# Tuning a minibinder against a streptococcal glutamine amidotransferase

The target was a glutamine amidotransferase from Streptococcus.

Target sequence: MKIALLIYPEFSLYEITPLTASLALQYNEKVDIIASQKKLHKSEDGFQVMPHYSIDEIDLTTYELILLTGTMDPFFAVNDVNLINTLSKISLEDTVVASISSSPLLLAKAGLLDTYKFTGGIYRNYFNSFTWLKESNYLPRLCTIDRNLITAIGSSKAVSLFTDSVLAKLHFINEFPELPSEEVSFTLEQNDYEQMIGEVRLLYPNIN

Starting minibinder: SRRKTFMTLLKALKPIFLLFDRGDPNSLKAAKAINKALRRFNKRLKAAGSEEEVEEAIAIVEREVREAYRRYL

Structure prediction before any mutation:
Amino acid sequence: MKIALLIYPEFSLYEITPLTASLALQYNEKVDIIASQKKLHKSEDGFQVMPHYSIDEIDLTTYELILLTGTMDPFFAVNDVNLINTLSKISLEDTVVASISSSPLLLAKAGLLDTYKFTGGIYRNYFNSFTWLKESNYLPRLCTIDRNLITAIGSSKAVSLFTDSVLAKLHFINEFPELPSEEVSFTLEQNDYEQMIGEVRLLYPNIN
Amino acid sequence: SRRKTFMTLLKALKPIFLLFDRGDPNSLKAAKAINKALRRFNKRLKAAGSEEEVEEAIAIVEREVREAYRRYL
């Protein structure tokens, strides 16, 4: 099975390594670590990781599973035109995409969420700020499965639900976990949000 | 600097997403304390007139977040 893990500056390990450890150690599935550029990337908790490939060295559309881990700064990755253009070529009819925490923002920017229900570790405020991020398919849930799309918040419980959902989707385990229907979402107070989004627009003037 | 201030804000927000669903009262108390620390941080940044005041605001929020962890977790 061809499996990709996308990394970017300030990427998260703890959100994804329960899944990648299970794939590697329980099921002998190799995960290719892929980034926009083939250089050392620092995780949000200080690990230095060299990707196996840049996105220019491979054809991401040949992968059966694409994993997107979270990042402390999703707006850097959202502004990576080469990364976003590469993601835009993925068909969710042909490829399982699993995206945790802030990384569903990358899928939104790439146009992959237009007809798929999704969640994520994102603030509701974002739906008022970016033309490429639409609320109509957003579900305020810990973890959501819609066909080949699996998305989750980056909380401890949601990481477990996400891991098991991906393993079940790929038939490594027999049963999908029960996904809680309780609504969970996050909204910043308006003044705090305005300050944060102002910094985003100054750092990333082309973000919209 | 702008980048350092932005990364400080993002780092302080991350625990709220991590902690909220652990199901124990102490994690909820920690998340609430961190939210309050973030509100104070934003107020200090708005009032800051120098890089020294920005660095002080960063030091304060980092200390308050550590205290929230120590106190409740």

All structures and binding effects described here were predicted by computer, not measured in a lab.

## Round 1: L18A/D21N

L18A/D21N yielded a binder predicted to grip the target less firmly than the starting design. On the binder's first helix, L18 had rested against target Y14, and D21 had hydrogen-bonded to target S155. The changes trimmed a hydrophobic side chain and removed a charge, but the variant could not be placed reliably, leaving the cause open.

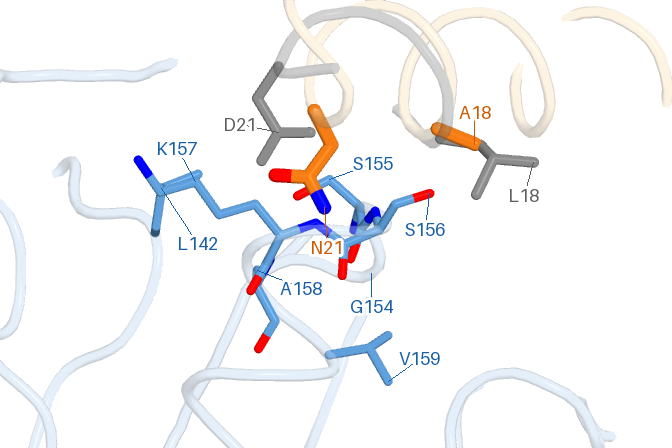
D21N and L18A overlaid on the earlier pose near target S155 and S156, with old side chains gray, new ones orange and target residues blue. Dashes in these pictures mark polar contacts in a single prediction; some don't hold up in repeat predictions, and the text doesn't count them.

## Round 2: R3H/N42K

With R3H/N42K, predicted binding went down. Binder R3, on the first helix, had formed a salt bridge with target D73 and a hydrogen bond to Y204. Binder N42, on the second, had hydrogen-bonded to target D192 and leaned on Q195. The new pose was too uncertain to show which interactions survived.

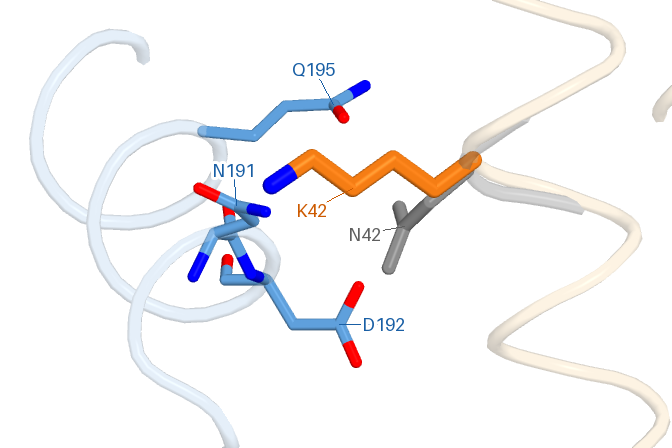
N42K overlaid on the earlier pose, beside target D192 and Q195.

## Round 3: L10D/R39Q

With L10D/R39Q in place, modelled engagement of the target was worse. First-helix L10 had sat against target M72 and D73, while second-helix R39 only grazed target D192. No dependable pose emerged, but putting an aspartate beside the acidic D73 may have caused repulsion.

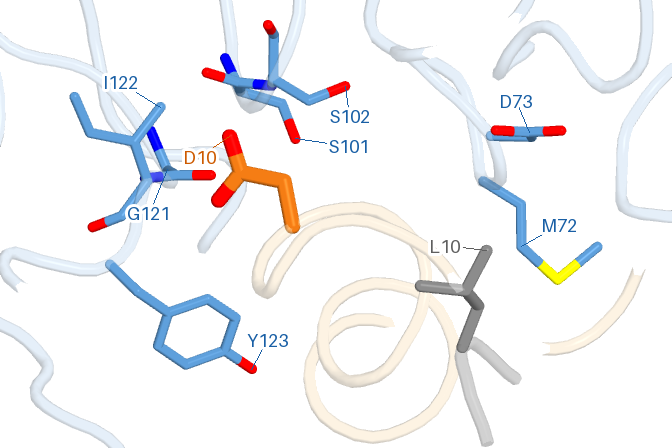
L10D overlaid on the earlier pose, near target M72, D73 and Y123.

## Round 4: K11L/F17L

With K11L/F17L, the predicted complex seemed more loosely bound. On the first helix, K11 had touched target M72, and F17 had nestled against target G121, Y123 and F186. Leucine may be a poor substitute for a ring among aromatic neighbors, though the variant's placement was uncertain.

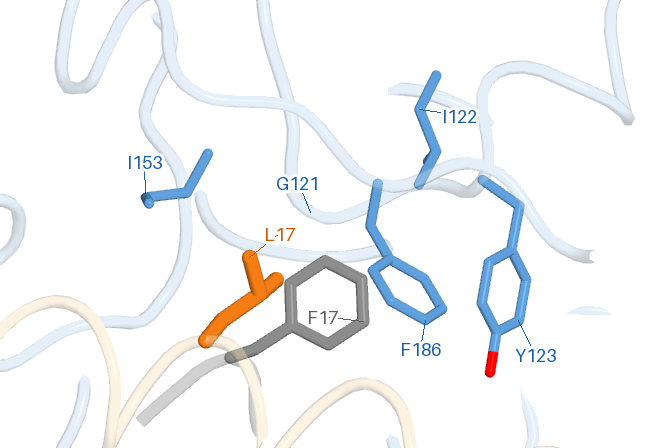
F17L near target G121, Y123 and F186.

## Round 5: F20N/K36E

Variant F20N/K36E behaved as a greatly improved binder in the predictions and became the running best. First-helix F20 had contacted target L142, I153, S155, V184 and F186, yet N20 made no lasting contact. Neither did position 36, on the second helix, before or after.

Elsewhere, binder F17 traded target G121 for G154 and S155, and binder R2 added packing against target E199. Binder M7 and I16 let go of target M72 and F186, respectively. Removing the ring may have let the helix settle differently, but the contacts do not explain so large a gain, and neither change was tested alone.

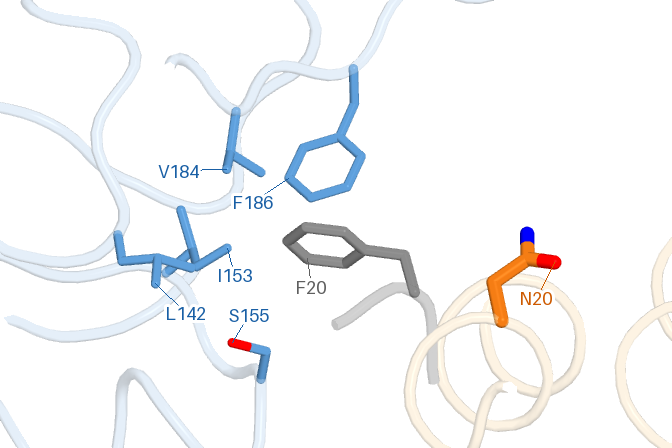
F20N near target L142, I153, V184 and F186.

## Round 6: L10M/L13W

L10M/L13W gave a binder expected to hold the target far less firmly than the new running best. M10 kept target M72 but lost D73. First-helix L13 had brushed target Y123, L188 and M196, whereas W13 pressed against L188. Binder M7 and K11 gained contact with target M72, but binder L9 lost target M196, suggesting that added bulk shifted the helix.

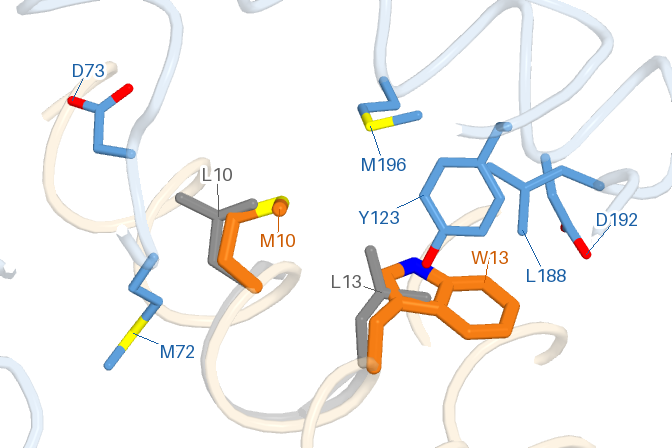
L13W and L10M with target M72, D73, L188 and M196.

## Round 7: R3E/N42Q

Computed binding fell with R3E/N42Q. E3 lay against target L203, giving up arginine's bonds to D73 and Y204. The longer Q42 hydrogen-bonded to the backbone of target D192 and, through its own backbone, to Q195, while binder L45 lost its contact with Q195. Either the reversed charge near D73 or this rearrangement could have been responsible.

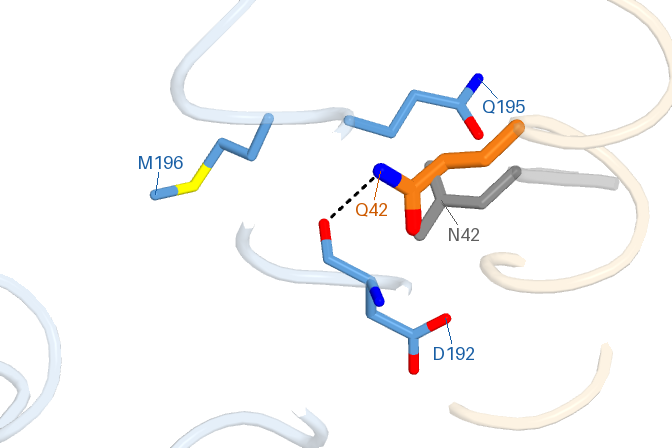
N42Q beside target D192, Q195 and M196.

## Round 8: R3K/F17S

With R3K/F17S in place, the target was predicted to be engaged less well than by the running best. K3 preserved the salt bridge to target D73, though not the hydrogen bond to Y204. The small, polar S17 lost the ring's packing against target G154, S155 and F186, plausibly the greater cost.

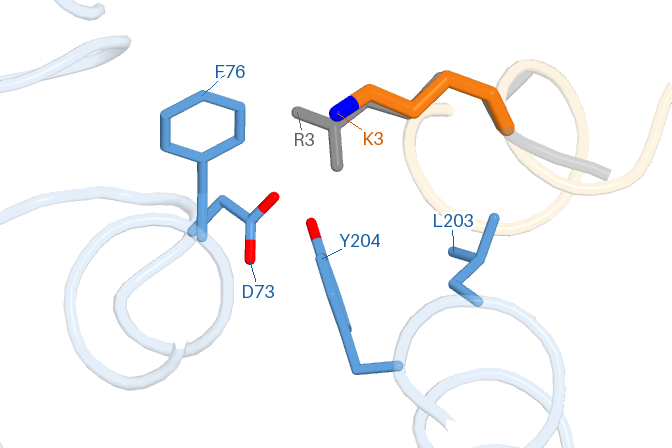
R3K near target D73, L203 and Y204.

## Round 9: R3T/L13H

The modelled complex looked looser with R3T/L13H. The short T3 merely skimmed target L203, without arginine's polar bonds, and binder R2 lost its packing against target E199. H13 met target L188 and M196 more closely than leucine had, but a polar ring may suit those hydrophobic neighbors poorly.

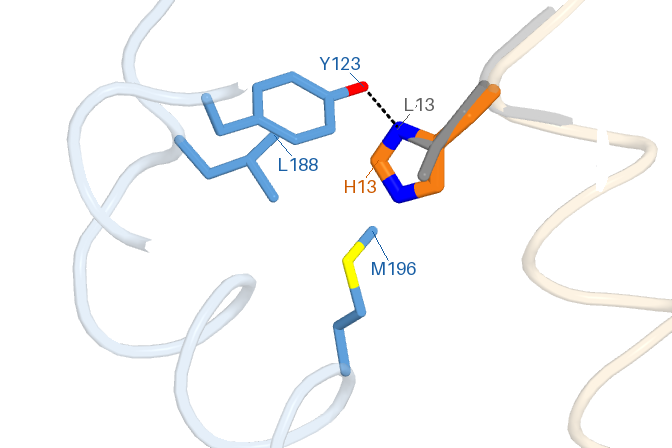
L13H among target Y123, L188 and M196.

## Round 10: L9K/N20L

L9K/N20L produced a binder with a far weaker predicted grip. First-helix L9 had packed against target M196; K9 instead formed a salt bridge with target E199, while binder R2 lost its own bridge to that residue. The two positive side chains may have competed for one partner. L20, like N20, found no stable contact, and binder K14 lost a hydrogen bond to target Y14.

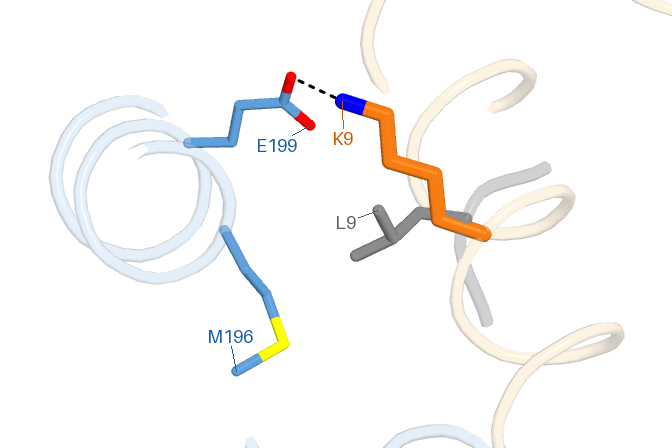
L9K beside target M196 and E199.

## Round 11: R3Q/K46S

With R3Q/K46S, predicted binding stayed about the same, and the running best was kept. Q3 made only glancing contact with target D73, L203 and Y204. Second-helix position 46 grazed target Q195 as either lysine or serine. Binder R3's salt bridge and hydrogen bond thus appeared dispensable, at least in this pairing.

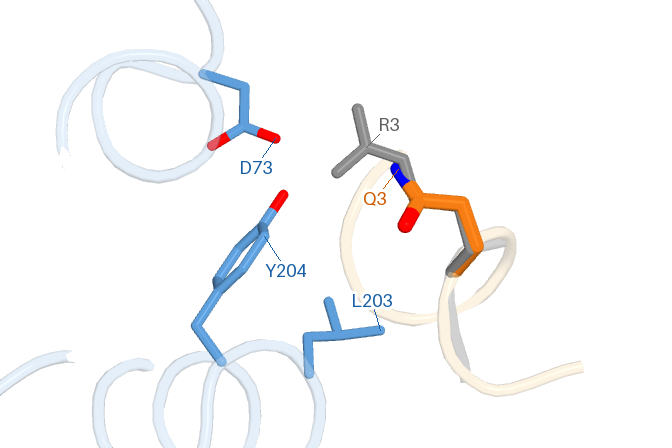
R3Q near target D73, L203 and Y204.

## Round 12: R2Y/L13F

With R2Y/L13F in place, computed engagement was far worse. At the start of the first helix, Y2 retained contact with target L202 and L203 but could not replace the salt bridge to E199. F13 pressed against target L188, D192 and M196. Binder T5 gained a hydrogen bond to target E199, and binder R3 lost its bond to target Y204. Lost charge pairing and crowding at position 13 were both plausible causes.

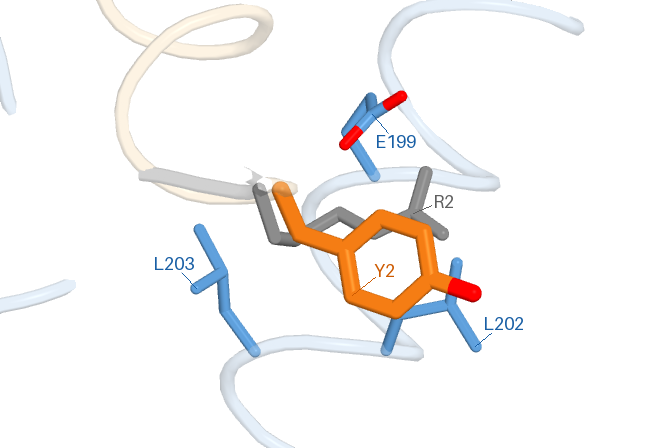
R2Y beside target E199, L202 and L203.

## Round 13: K11E/N42D

With K11E/N42D, the complex was predicted to be more loosely bound. E11 sat more snugly against target M72 than lysine had. D42 stayed against target Q195 but lost the hydrogen bond to D192, and binder L45 slipped off Q195. Aspartate lacks asparagine's hydrogen-bond donor and may have been repelled by D192.

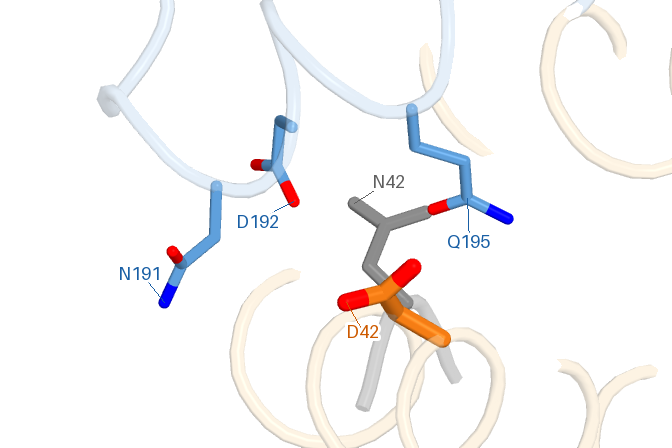
N42D near target N191, D192 and Q195.

## Round 14: R3H/K11W

Variant R3H/K11W was modelled as roughly equivalent to the running best and was not carried forward. H3 only brushed target L203, W11 stayed at the fringe of target M72, and binder R2 lost packing against target E199. Tolerance of R3H here pointed to N42K as the likelier problem in round 2, although the background differed.

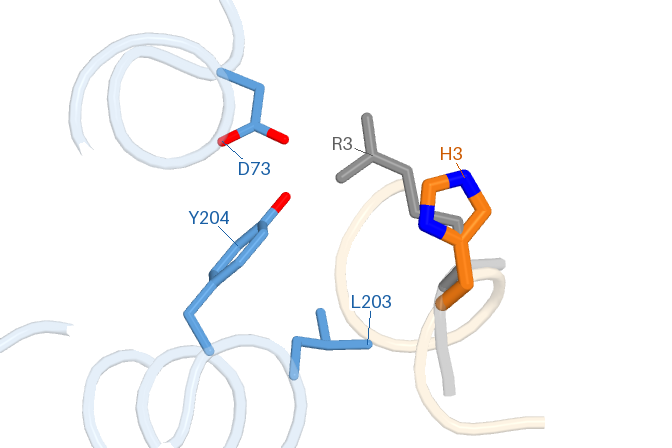
R3H with target D73, L203 and Y204.

## Round 15: R2M/K14F

R2M/K14F yielded a binder predicted to grip far less firmly, with no reliable pose. Binder R2 had paired with target E199. First-helix K14 had formed salt bridges with target E15 and E44, while packing against and hydrogen-bonding to Y14. The hydrophobic replacements probably left these acidic patches without partners.

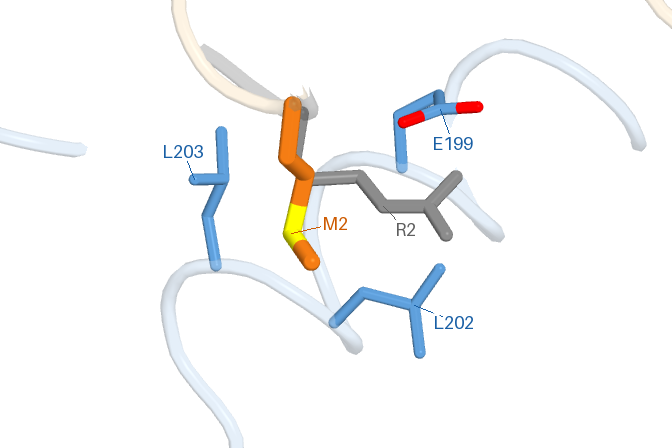
R2M near target E199, L202 and L203.

## Round 16: L9E/F17D

Expected binding dropped sharply with L9E/F17D. Binder L9 had covered target M196, and binder F17 had lain against target G154, S155 and F186. The variant's position was unresolved, but burying carboxylates in place of hydrophobic side chains would likely be costly, especially on a face with so many acidic residues.

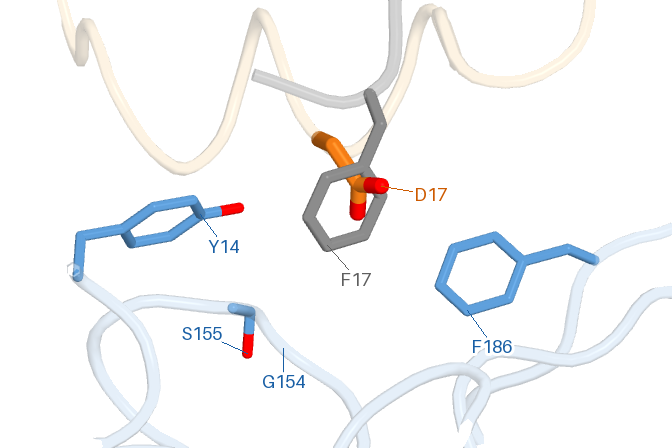
F17D overlaid on the earlier pose, near target G154, S155 and F186.

## Round 17: L13Y/K46W

With L13Y/K46W in place, the target was engaged less well in the prediction. Y13 leaned on target L188, while W46 remained at the edge of target Q195. As with tryptophan at position 13, binder L9 lost target M196, again hinting that a large ring disturbed nearby packing.

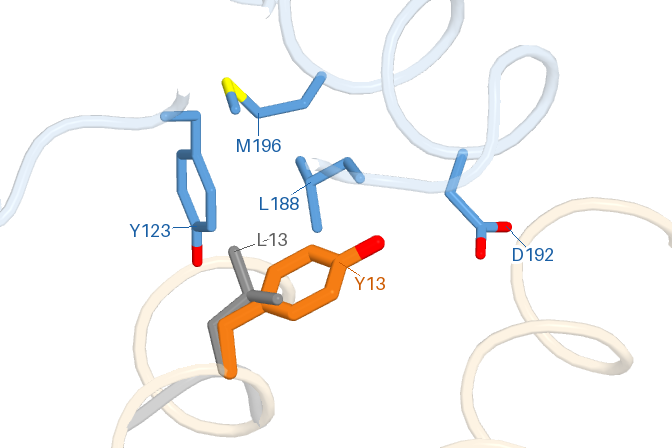
L13Y among target Y123, L188, D192 and M196.

## Round 18: A12V/P25E

With A12V/P25E, the modelled complex seemed more tightly bound, and this variant became the running best. Neither position 12 on the first helix nor position 25 on the second made sustained target contact, before or after. Binder L38, however, gained packing against target D192. The benefit may have been indirect, perhaps through how the two helices sat together, and could not be assigned to either change.

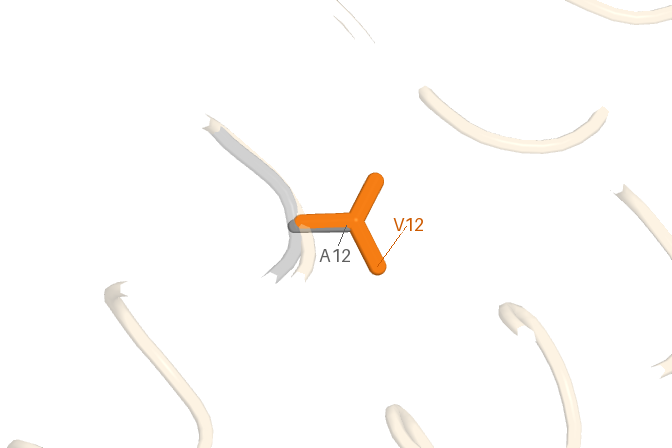
A12V, with no target residue close enough to be drawn.

## What the predictions favor for this target

The best design overall carried A12V/F20N/P25E/K36E and was predicted to bind far better than the start, with a confidently modelled interface.

Final minibinder: SRRKTFMTLLKVLKPIFLLNDRGDENSLKAAKAINEALRRFNKRLKAAGSEEEVEEAIAIVEREVREAYRRYL

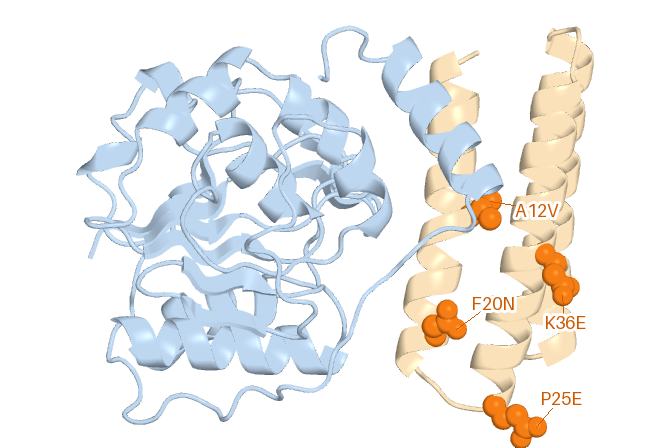
The final complex, with the target pale blue, the binder pale orange and side chains that differ from the start as orange spheres.

None of the retained substitutions made steady target contact, so positions off the interface are worth exploring. Because changes always came in pairs, lessons about single positions remain inferences.

The predictions favor positive side chains at binder positions 2 and 14, facing target E199 and the E15/E44 patch. They favor leucines at binder positions 9 and 10, against target M196 and M72, and phenylalanine at 17, against target G154, S155 and F186. On the second helix, they favor a short, neutral hydrogen-bond donor at 42 for target D192: variants with lysine, glutamine or aspartate there all fared worse than those with asparagine. Binder D21, beside target S155 and S156, also seems worth keeping, on thinner evidence.

Binder positions 3, 11 and 46 tolerated some substitutions, and position 20 did not need a hydrophobic side chain. The predictions argue against rings in place of binder L13, charges at 9, 10 or 17, smaller side chains at 17, and loss of the positive charges at 2 and 14.